Target, a dehydrogenase from Oceanospirillaceae: MTDFYTYHLNLMKLAYNNLIKQPPFNDPAISADDAEFLEQFEALTKGFEKNETWAYEEGQLILSRLVRAYPHLVHLVARDLFWLFGGDCLHHMADEELERFAELDEARAEAERKGEPFDYLSERTRRFN

Starting minibinder: NSLIEMAEELLEKIEEEGLDGEEIEELKELVKEKIEELKEILEEGNLTKEQKREYRFIKNEFINAFWRLLRLVEEQLEKEEREEEREEREER

Folding the sequences together gives this model.
């Protein structure tokens, strides 16, 4: 059983761990700008873990910066995070992705309304084949 | 739609409990706005590909606003419940 919160937190941690292994982030002489991006990404994970409101707006900015400044690394960040943060991030998503994530969120809401547990990982996996 | 129904119930609860606050008022108005936008698009019947995409964007914003509002309401109700319990103990 993996709930919505834990699922997305794990994806953020995975993305960070993968990013730090790639150029330019793995360079001992990392630039101030690149170091700032990593710092922001780590802070985002902590803010989301504490359920802080600012994390959603900051996530939009960080992912937009990823796409513009580090396009070769975008594939290391799960699409789920683009949907989670929303806003301009959604412009990078295909119609089919948007539909499936919206359907997944509706299923989650229906389960919550009924007081039923929702295994987010299992439902997400089933719907995305 | 379960999300719209849940949101409408939450809006009623806010009024019934007399909950207020700057962030609650902002999210309440945003949720109302997005519900209206979603309903308006759904009334058109035959949506173009671009309209379906717009619907999903609006829905994403609605979902985020709804869950944020729900959390604030729950936190405020929990705070009020603890204050009531403290006051009862002090009156003894």
């Amino acid at each position: 059983m993996t709930d919505f919160y834990t699922y997305h937190l794990n994806l953020m941690k995975l993305a960070y761990n993968n990013l730090i292994k790639q150029p330019p982030f793995n360079d001992p002489a990392i630039s101030a700008d690149d170091a700032e991006f990593l710092e922001q990404f780590e802070a985002l994970t902590k803010g989301f873990e504490k359920n802080e409101t600012w994390a959603y707006e900051e996530g939009q900015l960080i992912l937009s910066r990823l796409v513009r400044a580090y396009p070769h690394l975008v594939h290391l960040v799960a699409r789920d995070l683009f949907w989670l943060f929303g806003g301009d991030c959604l412009h990078h998503m295909a119609d089919e992705e948007l539909e499936r994530f919206a359907e997944l969120d509706e299923a989650r809401a229906e389960a919550e309304r009924k007081g039923e547990p929702f295994d987010y990982l299992s439902e997400r996996t089933r719907r995305f084949n | 739609n379960s999300l719209i129904e849940m949101a409408e119930e939450l809006l009623e609860k806010i009024e019934e409990e007399g909950l207020d606050g700057e962030e609650i008022e902002e999210l309440k108005e945003l949720v109302k706005e997005k519900i209206e936008e979603l309903k308006e698009i759904l009334e058109e019947g035959n949506l173009t590909k671009e309209q379906k995409r717009e619907y999903r964007f609006i829905k994403n914003e609605f979902i985020n606003a709804f869950w944020r509002l729900l959390r604030l309401v729950e936190e405020q109700l929990e705070k009020e419940e603890r204050e009531e319990e403290r006051e009862e103990r002090e009156e003894r």

All structures and binding outcomes here come from computational prediction, with nothing measured.

## Design 1

How would you categorise changing the binder's Asn1 to Arg and Phe57 to Glu: affinity-enhancing, affinity-reducing or affinity-neutral?

Prediction: Affinity-reducing. The parent, meaning the best design so far, remains the starting sequence.

Phe57, in the binder's third helix, rests against the target's Leu90, His91 and Leu98. Glu makes no lasting contact, probably because its charge suits this largely nonpolar patch poorly. At the binder's tip, Asn1 grazes the target's Glu106, while Arg grazes Tyr5, Asn51 and Tyr56. The binder docks differently, so the loss is hard to assign to either change.

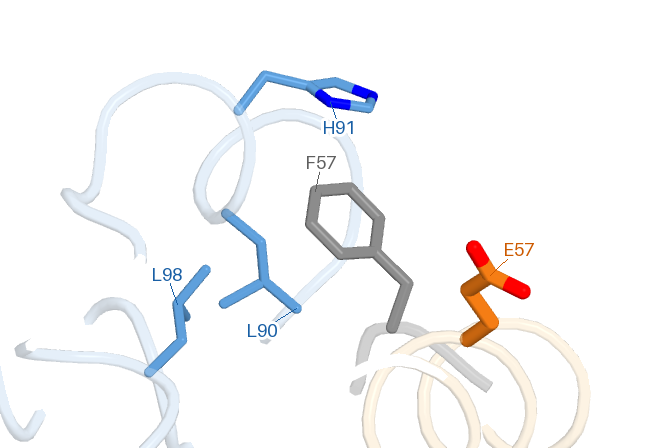
Phe57 to Glu beside Leu90, His91 and Leu98, with the old side chain gray, the new one orange and the target's residues blue. Dashes in these pictures mark polar contacts in a single prediction; the text follows the consensus of the predictions, so the two can differ.

## Design 2

Consider Met6 to Tyr with Arg53 to Leu. Does the pair raise, lower or preserve binding?

Prediction: It lowers binding sharply, and the parent stays.

Arg53, in the third helix, hydrogen-bonds to the target's backbone at Leu90 and Met93, forms a salt bridge with Asp95 and leans on Leu98. Leu cannot make those polar bonds and only brushes Asp95 and Leu98. The binder's nearby Lys49 also loses its bridge to Asp95. In the first helix, Tyr6 keeps Met's contact with the target's Arg113 but loses Ala109. The broken polar network is the likelier cause.

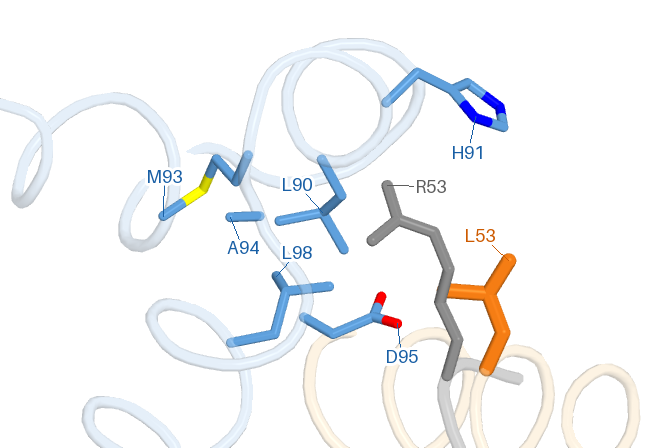
Arg53 to Leu, with the target's Leu90, Met93, Asp95 and Leu98.

## Design 3

Is Asn64 to Ser with Arg68 to Ala a gain-of-affinity change?

Prediction: No, affinity is about unchanged, so the parent is kept.

Both third-helix residues are marginal in this parent. Asn64 skims the target's Leu84 and Phe85, and Ser skims only Leu84. Ala68 gives up Arg's faint contact with the target's Thr53. The binder's Lys49 again loses its bridge to Asp95, which suggests that bridge is dispensable.

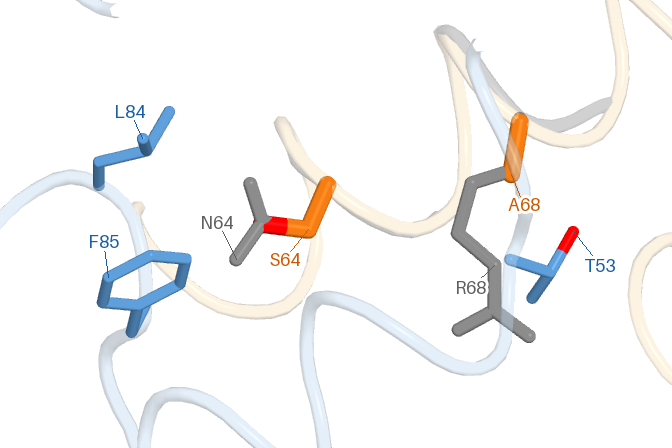
Asn64 to Ser and Arg68 to Ala, with the target's Thr53, Leu84 and Phe85.

## Design 4

Would a design with Ser2 to Ala and Ile63 to Arg bind better or worse than the parent?

Prediction: Better. It becomes the new parent.

Ile63, in the third helix, sets a nonpolar side chain against the target's acidic Asp105. Arg forms a salt bridge there, lies against Trp83 and hydrogen-bonds to the backbone of Trp83 and Leu84. In the first helix, Ala2 trades Ser's hydrogen bond to the target's Glu110 for broader contact across Ala109, Glu110 and Arg113. Either change could contribute.

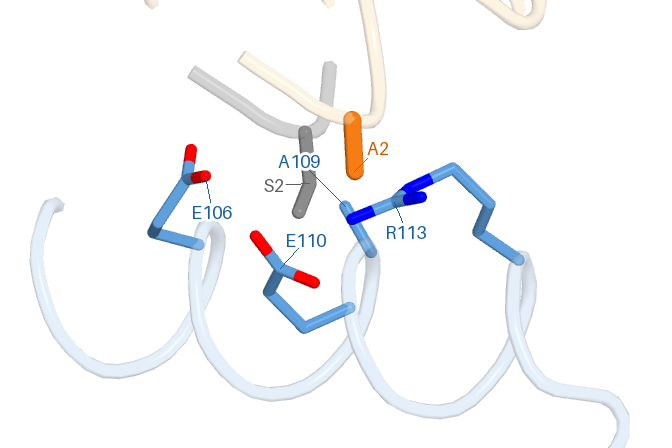
Ser2 to Ala, with the target's Ala109, Glu110 and Arg113.

## Design 5

What consequence do Ala2 to Gln and Arg71 to Gly have for binding?

Prediction: Essentially none, and neither is carried forward.

Gln2 still lies against the target's Ala109 and Glu110, and it hydrogen-bonds to Arg113 and, through the backbone, to Glu106. Farther along the binder, in the third helix, Gly71 gives up Arg's contact with the target's Asn51. These effects may be small, or they may cancel.

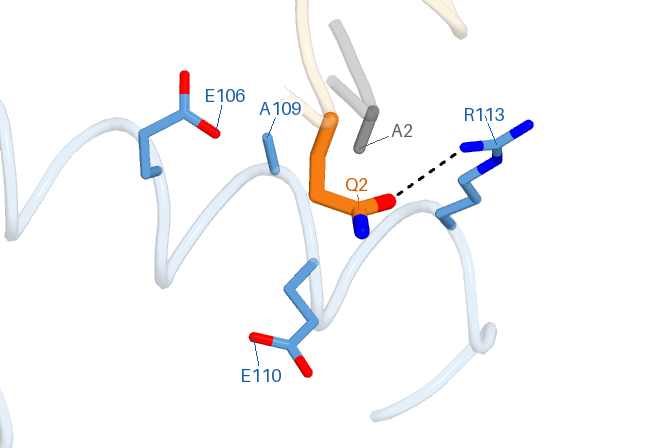
Ala2 to Gln, with the target's Glu106, Ala109, Glu110 and Arg113.

## Design 6

What is the verdict on Asn1 to Val with Arg63 to Val: tighter, looser or the same binding?

Prediction: Much looser. The parent stands.

Val63 still touches the target's Asp105, but it can neither pair with that charge nor replace Arg's hydrogen bonds to the Trp83 and Leu84 backbone. Val1 gains a backbone hydrogen bond to the target's Glu106, which Asn only grazed. The damage therefore seems to come from position 63.

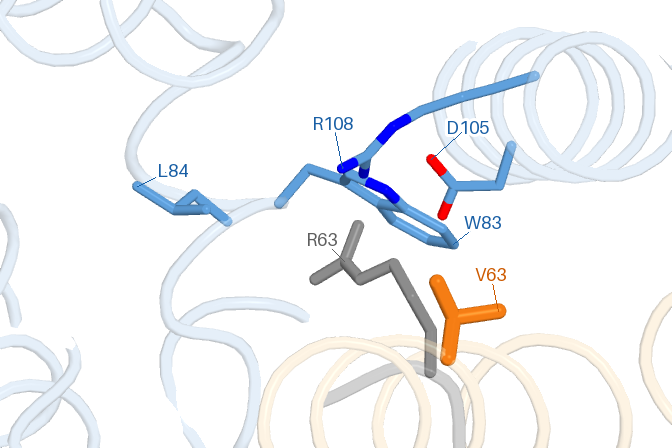
Arg63 to Val, with the target's Trp83, Leu84 and Asp105.

## Design 7

Is Leu3 to Asp with Arg68 to Trp affinity-enhancing, affinity-reducing or affinity-neutral?

Prediction: Roughly affinity-neutral, leaving the parent in place.

Arg68 touches the target's Tyr56 in this parent, and the broad Trp ring extends that contact to Asn51, Glu52 and Thr53. In the first helix, Asp3 loses Leu's contact with the target's Ala109 and brings a negative charge close to Glu106. That repulsion may offset any benefit from Trp.

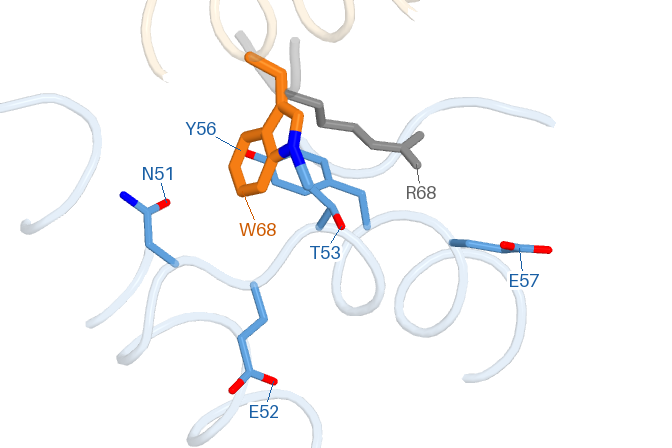
Arg68 to Trp, with the target's Asn51, Glu52, Thr53 and Tyr56.

## Design 8

Consider Trp67 to Phe with Leu70 to Arg. Is binding raised, lowered or preserved?

Prediction: Raised. Both changes pass into the new parent.

In the third helix, Trp67 lies against the target's charged Arg108 and Glu112. The smaller Phe meets the target's Phe4 instead, plausibly a better partner for an aromatic ring. Leu70 has no lasting contact, whereas Arg reaches Glu112 to form a salt bridge. The binder's Arg71 also gains contact with Thr53. This design cannot separate the two contributions.

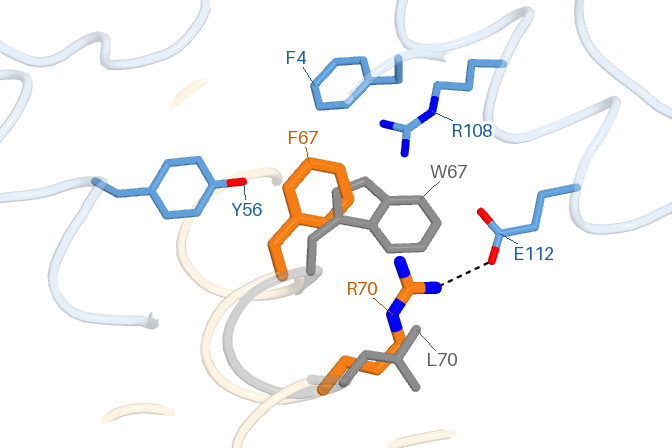
Trp67 to Phe and Leu70 to Arg, with the target's Phe4, Arg108 and Glu112.

## Design 9

Does Ala2 to Val with Arg68 to Asn bring a gain in affinity?

Prediction: No, affinity stays about level. The parent is retained.

Val2 keeps Ala's contacts with the target's Glu106, Ala109 and Glu110 but loses Arg113. Arg68 now spans the target's Thr53, Tyr56 and Glu57, with a salt bridge to Glu57, and Asn retains only Thr53. New contacts from the binder's Leu3 and Lys59 around Glu106 may compensate, but position 68 again looks tolerant.

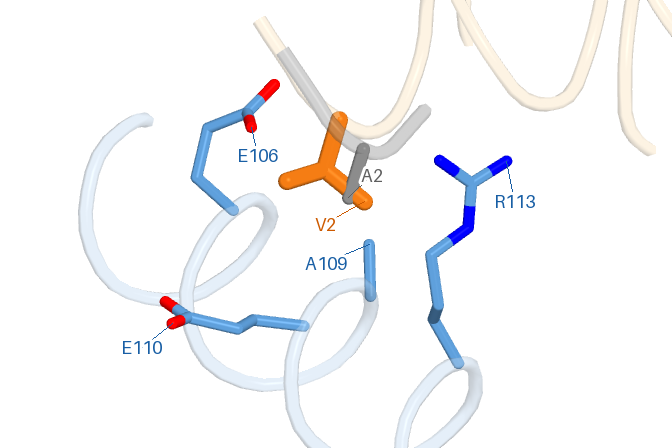
Ala2 to Val, with the target's Glu106, Ala109, Glu110 and Arg113.

## Design 10

Would a design with Ala2 to Tyr and Arg53 to Phe bind better or worse than the parent?

Prediction: Far worse, so both changes are dropped.

Phe53 loses Arg's bonds to the target's Asp95 and Met93 backbone. It settles against Leu90, His91 and Leu98, while the binder's Phe57 loses His91 and Leu98, as though the rings compete for one patch. Tyr2 keeps Ala's packing but loses the backbone hydrogen bond to the target's Glu106, which may add to the cost.

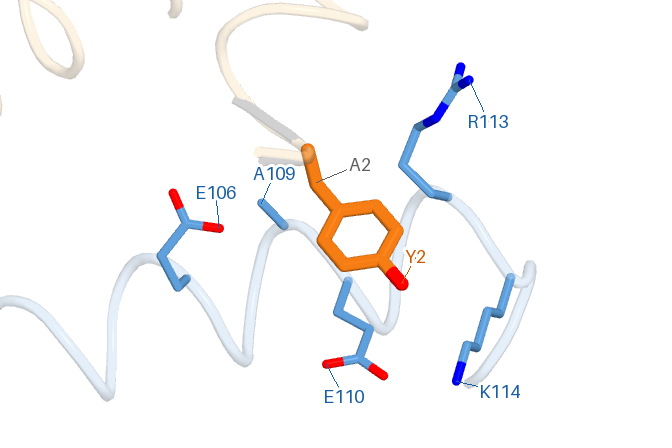
Ala2 to Tyr, with the target's Glu106, Ala109, Glu110 and Arg113.

## Design 11

What do Phe57 to Lys and Arg63 to Asn do to binding?

Prediction: Binding becomes weaker, and the parent carries on.

Lys57 touches the target's Leu90 and hydrogen-bonds to His91, but lacks Phe's contact with Leu98. Asn63 hydrogen-bonds to the target's Asp105, yet it is uncharged and appears too short to reach the Trp83 and Leu84 backbone. Both losses could matter.

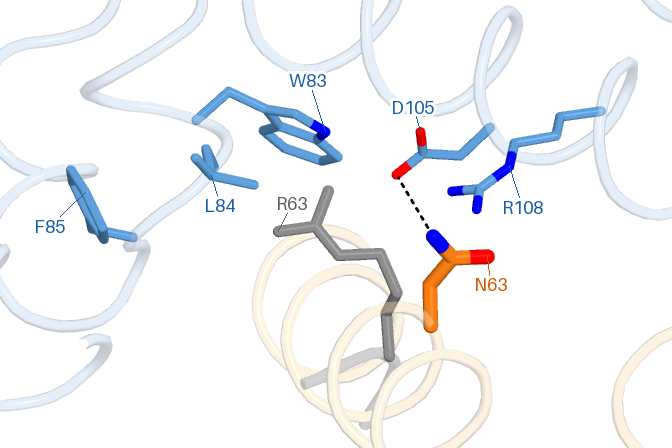
Arg63 to Asn, with the target's Trp83, Leu84 and Asp105.

## Design 12

Do Lys49 to Asp and Arg63 to Gln give tighter, looser or the same binding?

Prediction: Looser. Neither change is kept.

Gln63, like Asn, hydrogen-bonds to the target's Asp105 without restoring Arg's salt bridge or backbone bonds. Asp49, in the third helix, loses Lys's bridge to the target's Asp95. That bridge also disappears in designs 3 and 9 at no clear cost, so position 63 is the stronger suspect.

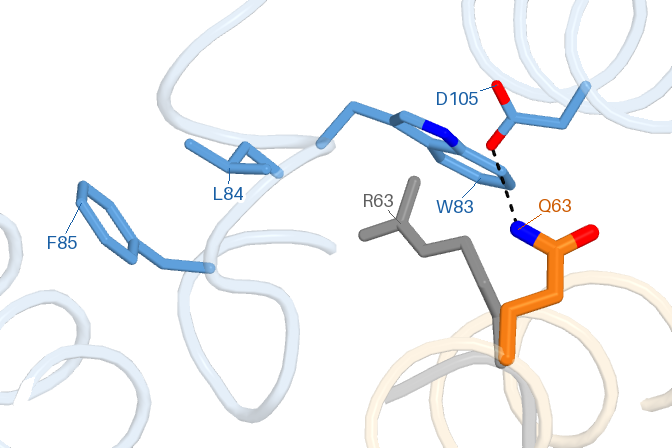
Arg63 to Gln, with the target's Trp83, Leu84 and Asp105.

## Design 13

How would you categorise Arg56 to Leu with Arg71 to Ile: affinity-enhancing, affinity-reducing or affinity-neutral?

Prediction: Affinity-enhancing. This design takes over as parent.

Leu56, in the third helix, keeps Arg's contact with the target's Leu98 and Glu99 while giving up the salt bridge to Glu99. Ile71 rests on the target's Asn51 and Thr53 without Arg's hydrogen bond to the Asn51 backbone. Compact nonpolar side chains may be easier to bury here than flexible charged ones, though the contacts alone do not explain the gain.

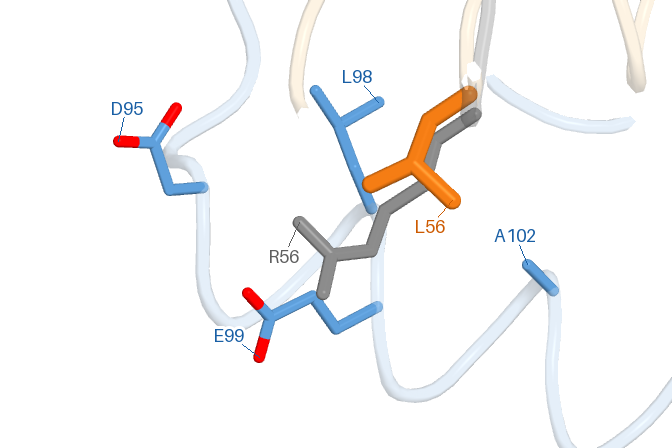
Arg56 to Leu, with the target's Leu98 and Glu99.

## Design 14

Take Glu5 to Asp with Glu75 to Met. Does the pair raise, lower or preserve binding?

Prediction: It roughly preserves binding, and the parent is unchanged.

Glu5, in the first helix, forms a salt bridge with the target's Arg113, which the shorter Asp hardly reaches. Met75, in the third helix, loses Glu's slight contact with the target's Asn51. Neither interaction seems essential.

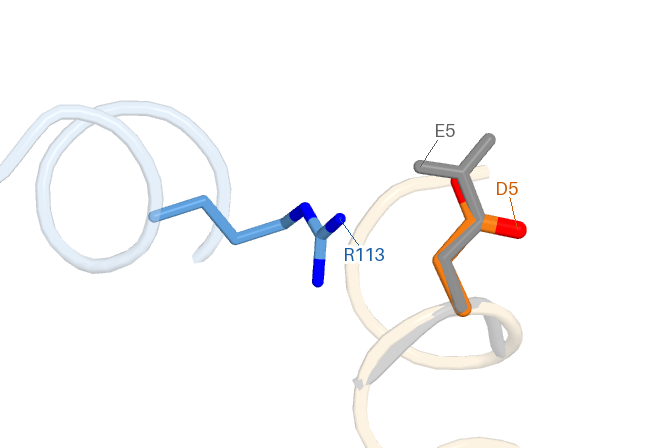
Glu5 to Asp, with the target's Arg113.

## Design 15

Is Arg53 to Trp with Ile71 to His a gain-of-affinity change?

Prediction: No, it reduces affinity. The parent holds.

Trp53 covers the target's Leu90, His91 and Leu98 but loses Arg's backbone hydrogen bonds and its bridge to Asp95. As with Phe53, the binder's Phe57 loses His91 and Leu98. His71 gains hydrogen bonds to the target's Asn51 and loses Ile's contact with Thr53. Every design lacking Arg53 fares worse, which points to its polar bonds, although it is never changed alone.

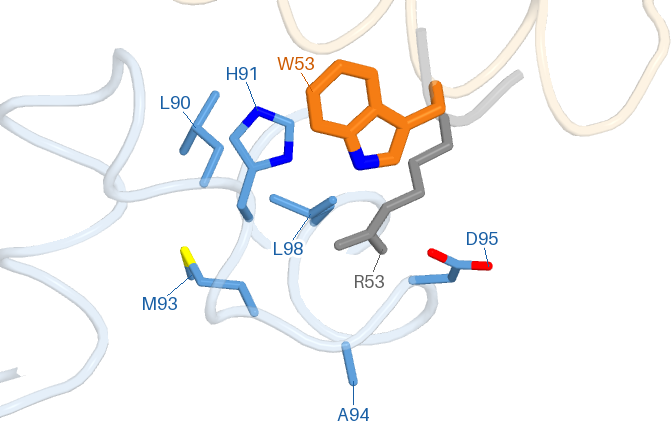
Arg53 to Trp, with the target's Leu90, His91, Met93, Asp95 and Leu98.

## Design 16

Would a design with Arg70 to Ile and Glu75 to Ala bind better or worse than the parent?

Prediction: Neither; it binds about the same, and the parent stays.

Arg70 bridges to the target's Glu112 but also sits near the like-charged Arg108. Ile removes attraction and repulsion together, perhaps evening out. Ala75 gives up only a faint contact with the target's Asn51. This hints that Phe67 is the more useful change in design 8.

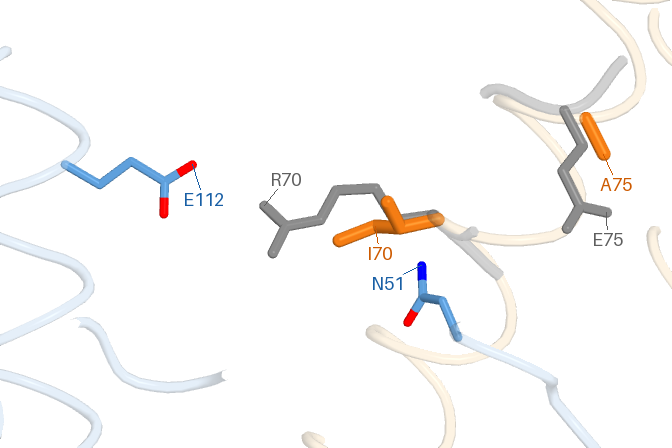
Arg70 to Ile and Glu75 to Ala, with the target's Asn51 and Glu112.

## Which design is best overall?

Design 13 is predicted to bind far better than the start, with a confidently modelled interface. It carries Ser2 to Ala, Arg56 to Leu, Ile63 to Arg, Trp67 to Phe, Leu70 to Arg and Arg71 to Ile.

Final sequence: NALIEMAEELLEKIEEEGLDGEEIEELKELVKEKIEELKEILEEGNLTKEQKREYLFIKNEFRNAFFRLRILVEEQLEKEEREEEREEREER

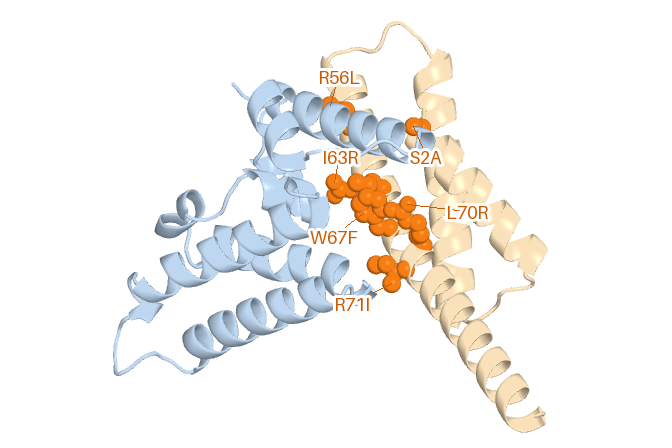
The final complex, with the target pale blue, the binder pale orange and the side chains that differ from the start as orange spheres.

## What does this target want from a binder?

The predictions favor a third helix anchored by Arg53 and Arg63, each long enough to pair with a target aspartate (Asp95 and Asp105, respectively) while hydrogen-bonding to nearby backbone. Between them, the binder's Phe57 covers the target's Leu90, His91 and Leu98, and its Asn60 bonds to the Trp83 backbone.

Around that core, they favor nonpolar binder residues: Leu56 against the target's Leu98, Phe67 against Phe4 and Tyr56, and Ile71 against Asn51 and Thr53. The first helix adds contact around the target's Ala109 and Arg113, with Ala, Val or Gln tolerated at position 2. Binder positions 5, 68, 70 and 75 appear forgiving.

Since all changes come in pairs, individual preferences are inferred. The predictions argue most clearly against nonpolar or aromatic residues at binder position 53, shorter uncharged residues at 63, and charged residues at 57.